# Side-chain swaps in a nanobody against a winged helix-turn-helix regulator

The target was a winged helix-turn-helix transcriptional regulator from Pseudomonadota: MASETRLAILRMLAKPGERFAGQWSADPGETGVCMTLIAEALGVSQPTTSRHLDLLRQAGFLTVRRHHKWSYCKRDEAAIADYLTWLAAELGQ

The starting binder was this nanobody, numbered sequentially along its chain: QLQLVESGGGLVQAGGSMRLSCAASRNIAYYFVGWHRQAPGKQRELVAKIRRVEIDYADSVKGRFTISRDNTKNTVYLQMNSLKVEDTAVYYCAASSLLLDVEYWGQGTQVTVSS

Backbone model:
Amino acid sequence: MASETRLAILRMLAKPGERFAGQWSADPGETGVCMTLIAEALGVSQPTTSRHLDLLRQAGFLTVRRHHKWSYCKRDEAAIADYLTWLAAELGQ
Amino acid sequence: QLQLVESGGGLVQAGGSMRLSCAASRNIAYYFVGWHRQAPGKQRELVAKIRRVEIDYADSVKGRFTISRDNTKNTVYLQMNSLKVEDTAVYYCAASSLLLDVEYWGQGTQVTVSS
Repeated sequence: MASETRLAILRMLAKPGERFAGQWSADPGETGVCMTLIAEALGVSQPTTSRHLDLLRQAGFLTVRRHHKWSYCKRDEAAIADYLTWLAAELGQ
Repeated sequence: QLQLVESGGGLVQAGGSMRLSCAASRNIAYYFVGWHRQAPGKQRELVAKIRRVEIDYADSVKGRFTISRDNTKNTVYLQMNSLKVEDTAVYYCAASSLLLDVEYWGQGTQVTVSS
């Protein structure tokens, strides 16, 4: 499911220093996680991964930073927290 | 259920202006919201879409139409300037949630541009 994949991306980026400790090109916690590694972790093509990442960026859940020839993705924790507050209100909390 | 109600349509002379409103029954801050239109005999087309960090317009309306959002009123607007007869259509408001996999549509409002 498309939404399941986007949720999985947010989940894997929750603790990037732990999940992507092997990233040599840049610090995963400070700079973000390279799109190639996200695609590998998902087990899907880079174009498909890029589409999901762009949708998450458009929704405000990710920031994307280009460094040299690589794109690095980082969760926007404030935006995610705000979304959770909004969702609670939608569910009557 | 999210309900969307379009208003502001009607008859206008070419060159004129009109503002459409899409009032939502609940908070739409985390929805992608867009205006679509369907002219007689044509397929429905995206006119403008507002996202949290990005706004997109159809090429045919760039520079003439402006989409905006007032989250305190749960309302999205489409300001239409320099209207042309070709803009005549039923205009629909649609809202979609990326993480909830849902999409809602309004009933539409008629815009008629006379020469």

Nothing here was measured; every structure and every outcome was a computed prediction.

1. We begin with V53A, in the binder's CDR2, for which predicted affinity fell below that of the start. The swap trimmed a branched side chain to a methyl group. Neither version could be placed reliably on the target, so contacts could not explain the drop. The start remained the best design so far.

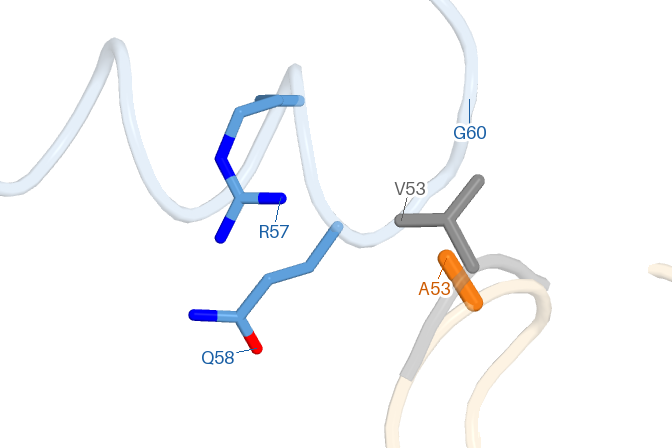
V53A is shown with the old side chain in gray, the new one in orange, and target residues Arg57, Gln58 and Gly60 in blue. These views use one predicted model apiece and draw its polar contacts as dashes; the description keeps to bonds found in a majority of the models.

2. The next mutant, Y30F in CDR1, came out ahead in the prediction and was carried forward. Where the start had no dependable binding position, the binder's Phe30 now rested against the target's Phe61, Asp82, Tyr83 and Trp86. Phenylalanine is tyrosine without its hydroxyl, so this largely aromatic patch may have lacked the room or the hydrogen-bond partner that a hydroxyl needs.

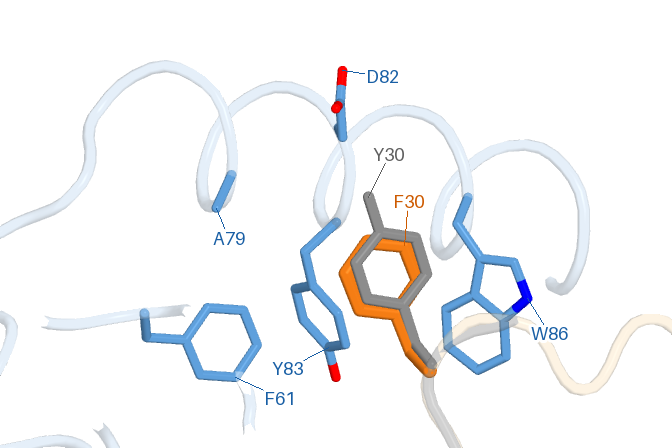
Y30F is shown among target residues Phe61, Ala79, Asp82, Tyr83 and Trp86.

3. With F32Y in CDR1 and D101M in CDR3, predicted affinity decreased sharply. The binder's Phe32 had lain against the target's Gln58 and Ala59. Its Asp101 had touched target Met1 and Ser3, hydrogen-bonded to that serine and formed a salt bridge with target Arg6. The mutant could not be positioned with confidence. Methionine cannot make a salt bridge, but the added hydroxyl at position 32 may also have hurt.

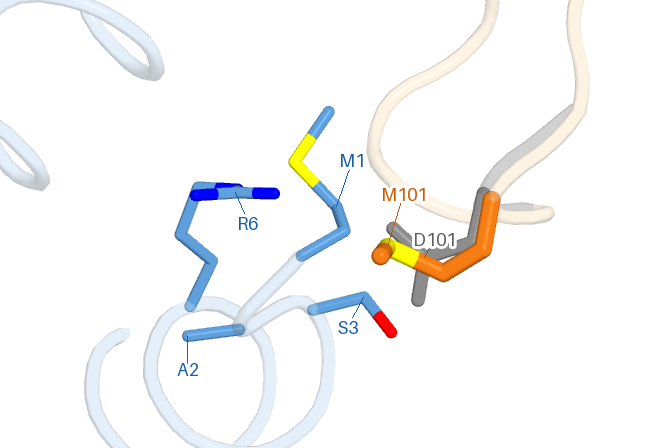
D101M is laid onto the earlier design's pose, beside target residues Met1, Ala2, Ser3 and Arg6.

4. E54D, in CDR2, left predicted affinity about the same and was not kept. Both the binder's Glu54 and the shorter Asp54 formed a salt bridge with the target's Arg57. The long, flexible arginine could apparently meet a negative charge at either reach.

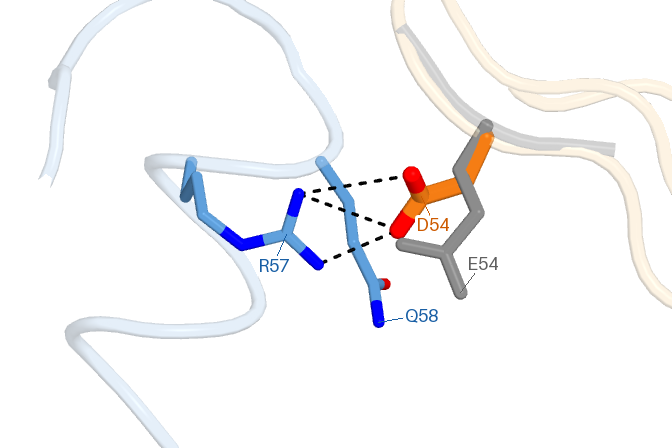
E54D appears next to target residues Arg57 and Gln58.

5. R51D, also in CDR2, came out roughly level in the prediction, so the binder retained Arg51. That arginine had touched the target's Gln58 and hydrogen-bonded to it, whereas aspartate only touched it. Binder Val53 also lost its backbone hydrogen bond with Gln58, and binder Phe30 and Asp101 parted from target Phe61 and Met1, respectively. The contacts did not explain why these losses cost so little.

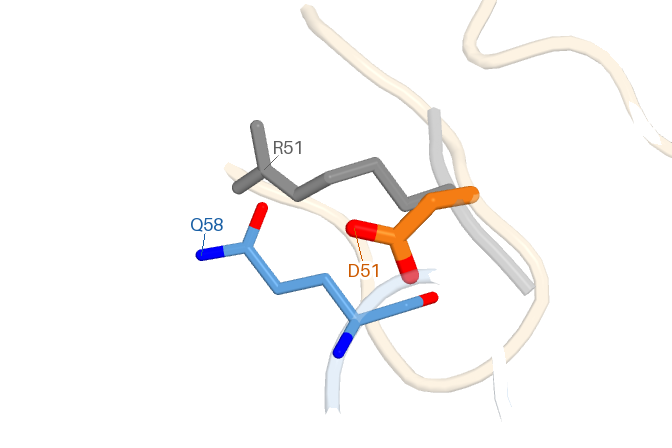
R51D is drawn with the target's Gln58.

6. The mutant combining F30V and D101E was far inferior by the score, and its place on the target became uncertain. Valine removed the ring that had met the target's Phe61, Asp82, Tyr83 and Trp86. Glutamate preserved the charge that had paired with target Arg6, but carried it one carbon farther out. Lost aromatic packing, disturbed polar geometry or both could have been responsible.

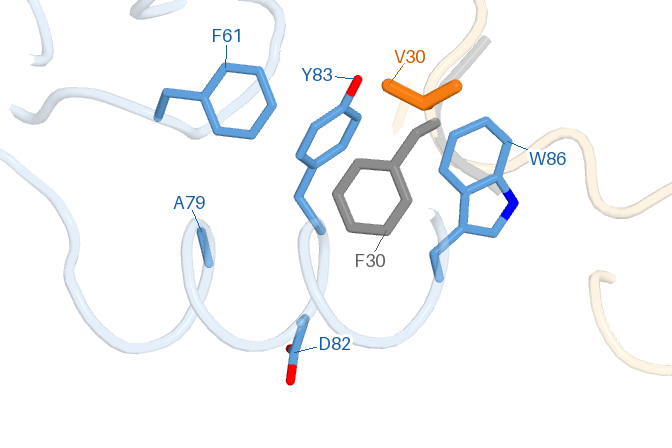
F30V is laid onto the earlier design's pose, among target residues Phe61, Ala79, Asp82, Tyr83 and Trp86.

7. When E54Q was paired with D101L, predicted affinity was lower than for the best design so far. The binder's Glu54 and Asp101 had formed salt bridges with the target's Arg57 and Arg6, respectively. With both acids replaced by neutral residues, no reliable arrangement of the complex emerged. Loss of charge pairing was a plausible cause, although the share of each swap was unknown.

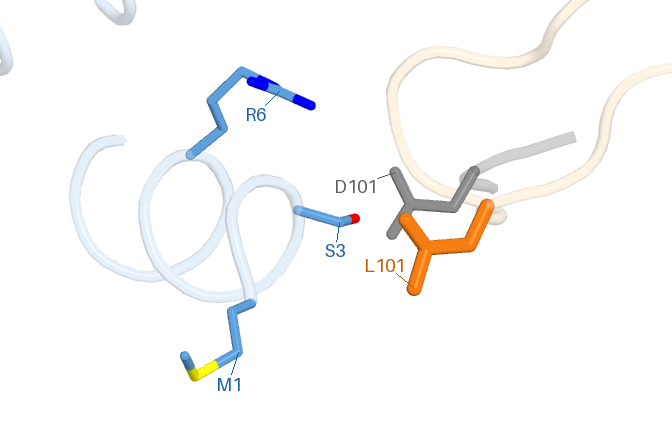
D101L is shown near target residues Met1, Ser3 and Arg6.

8. With D101V alone, predicted affinity fell steeply. Valine could supply neither the hydrogen bond to the target's Ser3 nor the salt bridge with its Arg6, and the binder no longer settled convincingly on the target. This single swap isolated the importance of binder Asp101 and suggested that replacing it had contributed to the earlier declines. The aspartate stayed.

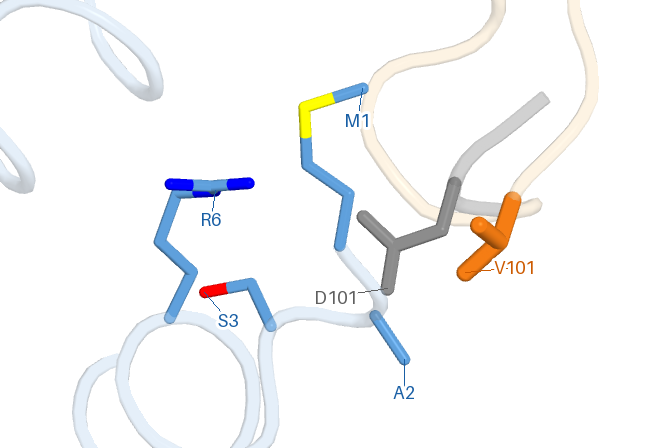
D101V appears with target residues Met1, Ala2, Ser3 and Arg6.

9. For L98V, in CDR3, predicted affinity rose, making this the best design so far. Like the leucine before it, binder Val98 touched the target's Arg6 and Leu55 and hydrogen-bonded to Arg6 through its own backbone. The gains came nearby, as binder Leu99 reached target Leu10 and binder Asp101 reached target Ala2. The smaller side chain may have let the loop sit more snugly.

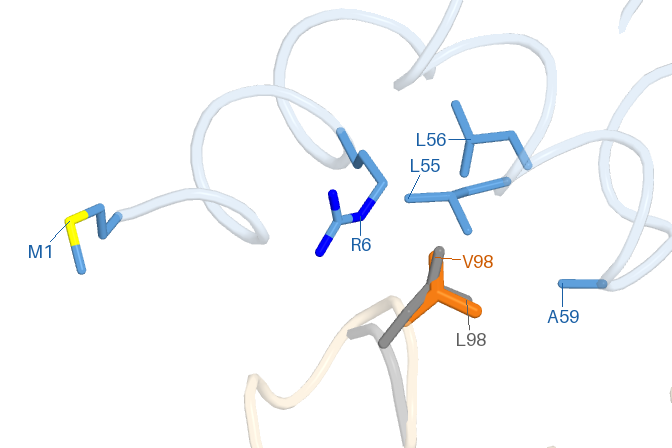
L98V is drawn among target residues Met1, Arg6, Leu55, Leu56 and Ala59.

10. At the same position, V98Y came out far behind in the prediction. Tyrosine lay against the target's Ala59 and Phe61 instead of Arg6 and Leu55, and the backbone hydrogen bond to Arg6 disappeared. Binder Leu99 lost target Leu7, while binder Asp101 lost its contact with target Ala2 and its hydrogen bond to Ser3. The bulky ring probably displaced the loop, and Val98 was retained.

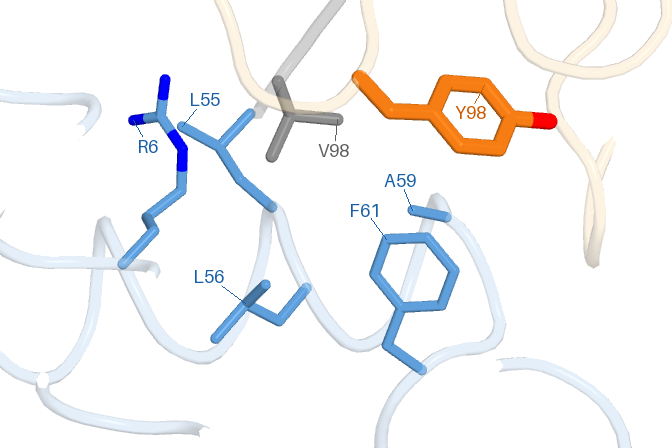
V98Y is shown with target residues Arg6, Leu55, Leu56, Ala59 and Phe61.

11. Back in CDR2, R51L was inferior by the score and was dropped. Leucine still touched the target's Gln58 but made no hydrogen bond to it. Binder Val98 gained a contact with target Ala59, and binder Asp101 lost one with target Ala2. Aspartate at position 51 had given up the same hydrogen bond without a clear penalty, so the trouble may have been a greasy side chain beside a polar glutamine.

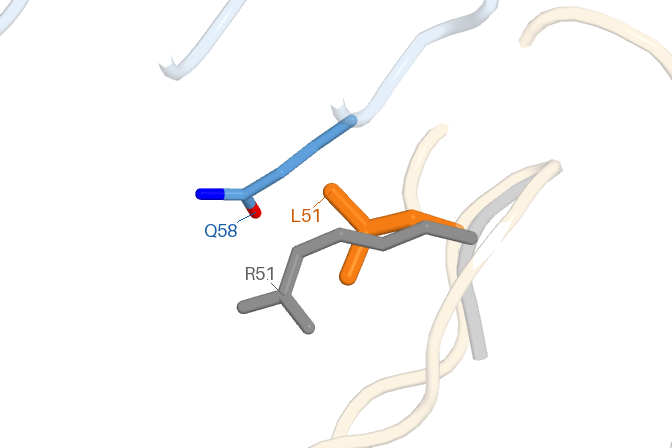
R51L appears beside the target's Gln58.

12. The neighboring swap, R52G, made little difference to predicted affinity and was not adopted. Binder Arg52 had rested against the target's Ala59 and shared a backbone-to-backbone hydrogen bond with its Gln58; glycine merely grazed Gln58. Binder Arg51 and Val53 also lost their hydrogen bonds to that glutamine, and binder Phe30 lost target Phe61, while binder Val98 gained target Ala59. These contacts did not readily account for the even result.

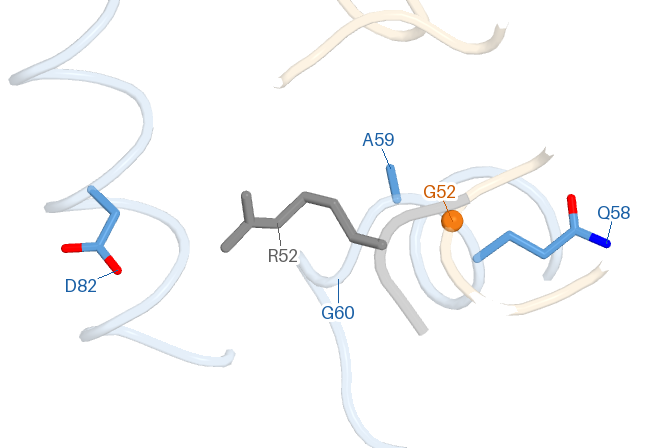
R52G is drawn with target residues Gln58, Ala59, Gly60 and Asp82.

13. With R51T and E54D together, predicted affinity increased, and both swaps were kept. Binder Thr51 touched the target's Gln58, as arginine had, and hydrogen-bonded to its backbone. Binder Asp54 held the salt bridge with target Arg57 but gave up the glutamate's contact with Gln58. Binder Lys49 gained a hydrogen bond to Gln58, while binder Asp101 lost target Ala2. E54D alone had been neutral in an earlier design, which hinted at a role for threonine or for the pairing, but R51T was never tested alone.

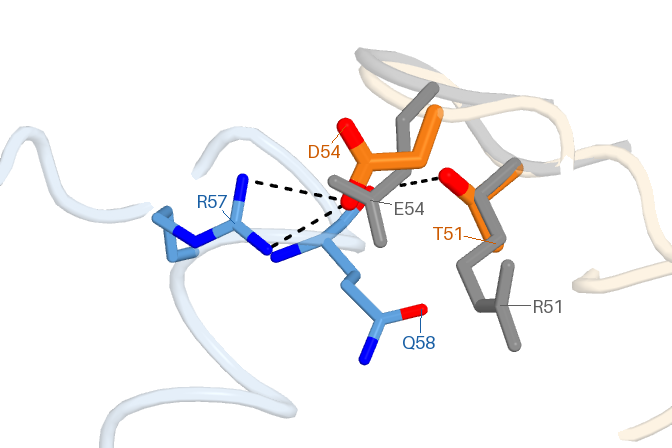
R51T and E54D are shown with target residues Arg57 and Gln58.

14. The mutant carrying R52F and D54T came out behind in the prediction. Binder Phe52 preserved the backbone bond with the target's Gln58 and touched its Gly60 as well as Ala59. Binder Thr54 exchanged the salt bridge with target Arg57 for a hydrogen bond to Gln58. In CDR1, Asn27 lost a hydrogen bond to target Trp86, and Phe30 lost target Phe61. The missing charge was a reasonable suspect, though the two swaps could not be separated.

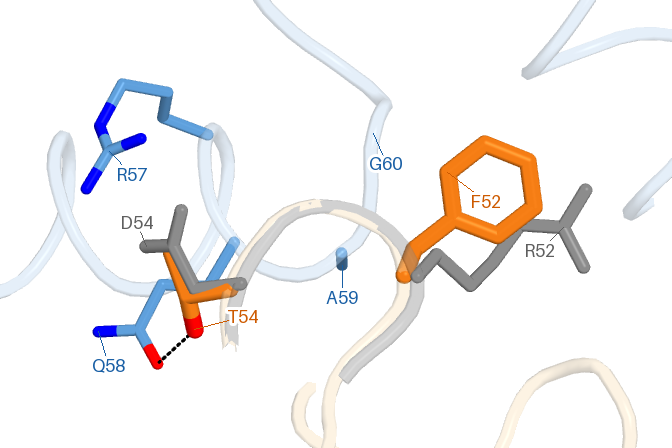
R52F and D54T appear alongside target residues Arg57, Gln58, Ala59 and Gly60.

15. S97L, in CDR3, was superior by the score and became the best design so far. Binder Ser97 had made no consistent contact, whereas Leu97 reached the target's Trp86. Binder Val98 added target Leu56 and Ala59, and binder Leu99 took over its packing against target Arg6. Covering more of the broad tryptophan ring with a nonpolar side chain probably helped, as may the adjustments along the loop.

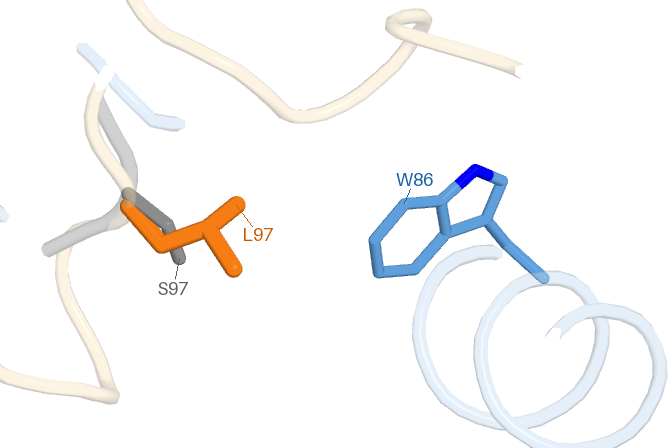
S97L is shown beside the target's Trp86.

16. For V53L with V98P, predicted affinity decreased, and neither swap was kept. Binder Leu53 maintained valine's contacts with the target's Gln58 and added Gly60. Binder Pro98 kept the backbone bond to target Arg6 and the contact with Ala59, but traded target Leu55 and Leu56 for Phe61. Among other shifts, binder Leu99 gained a backbone bond with target Ser3, while binder Thr51 lost its bond to target Gln58. Rigid proline may have reshaped CDR3 unfavorably, though its effect was not isolated.

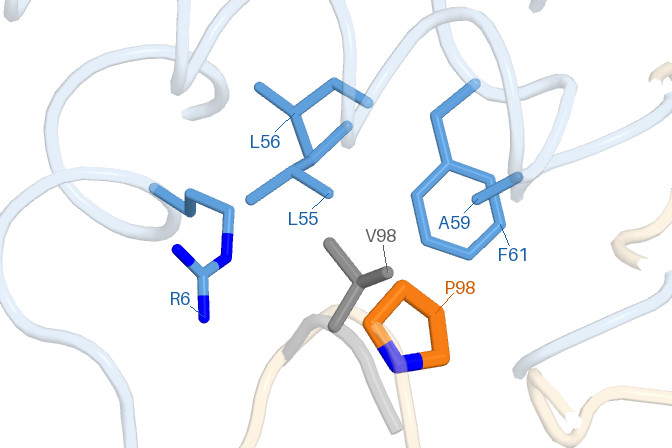
V98P is drawn among target residues Arg6, Leu55, Leu56, Ala59 and Phe61.

17. R52G, tried on the updated design, again left predicted affinity essentially unchanged, so the binder kept Arg52. Glycine lost the contact with the target's Ala59 but this time preserved the backbone hydrogen bond with its Gln58. Such a bond needs no side chain, and the two glycine results suggested that the arginine side chain contributed little.

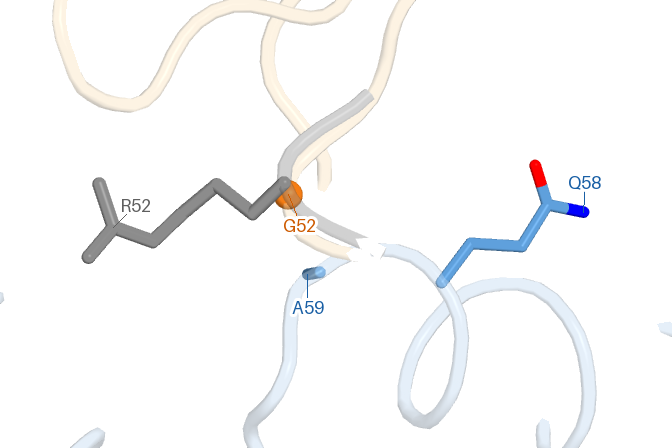
R52G appears with target residues Gln58 and Ala59.

The best design overall was mutant 15, which carried Y30F, R51T, E54D, S97L and L98V. Its predicted affinity was far higher than that of the start, and its interface was modelled with confidence.

Its sequence was: QLQLVESGGGLVQAGGSMRLSCAASRNIAFYFVGWHRQAPGKQRELVAKITRVDIDYADSVKGRFTISRDNTKNTVYLQMNSLKVEDTAVYYCAASLVLLDVEYWGQGTQVTVSS

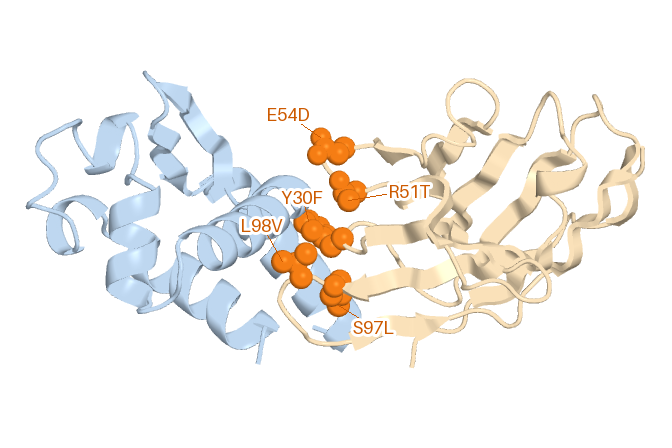
The whole final complex is shown with the target in pale blue, the binder in pale orange, and the side chains that differ from the start as orange spheres.

So what did this target want from a binder? The predictions favored nonpolar cover for its aromatic patch of Phe61, Tyr83 and Trp86, with phenylalanine preferred to tyrosine at binder position 30 and leucine to serine at 97. The binder's Asn27 and Tyr31 also met Trp86, and its Leu99 lay against target Leu7, Leu10, Phe61 and Tyr83, although these positions were never varied. At binder position 98, compact valine best suited the surface formed by target Leu55, Leu56 and Ala59.

Around that core, the predictions favored matched charges and hydrogen bonds. The clearest case was binder Asp101, facing target Ser3 and Arg6. An acid at binder position 54 complemented target Arg57, and the untested binder Arg26 paired with target Glu90. The target's Gln58 was held by binder Lys49, a small polar Thr51 and the backbone of positions 52 and 53, with the side chain at 52 largely dispensable.

The swaps to avoid, by these predictions, were those that removed the aspartate at 101, put a bulky ring at 98, placed leucine at 51 or shrank Val53 to alanine. Valine at 30, proline at 98 and neutral residues at 54 also looked unfavorable, but that evidence came only from paired swaps.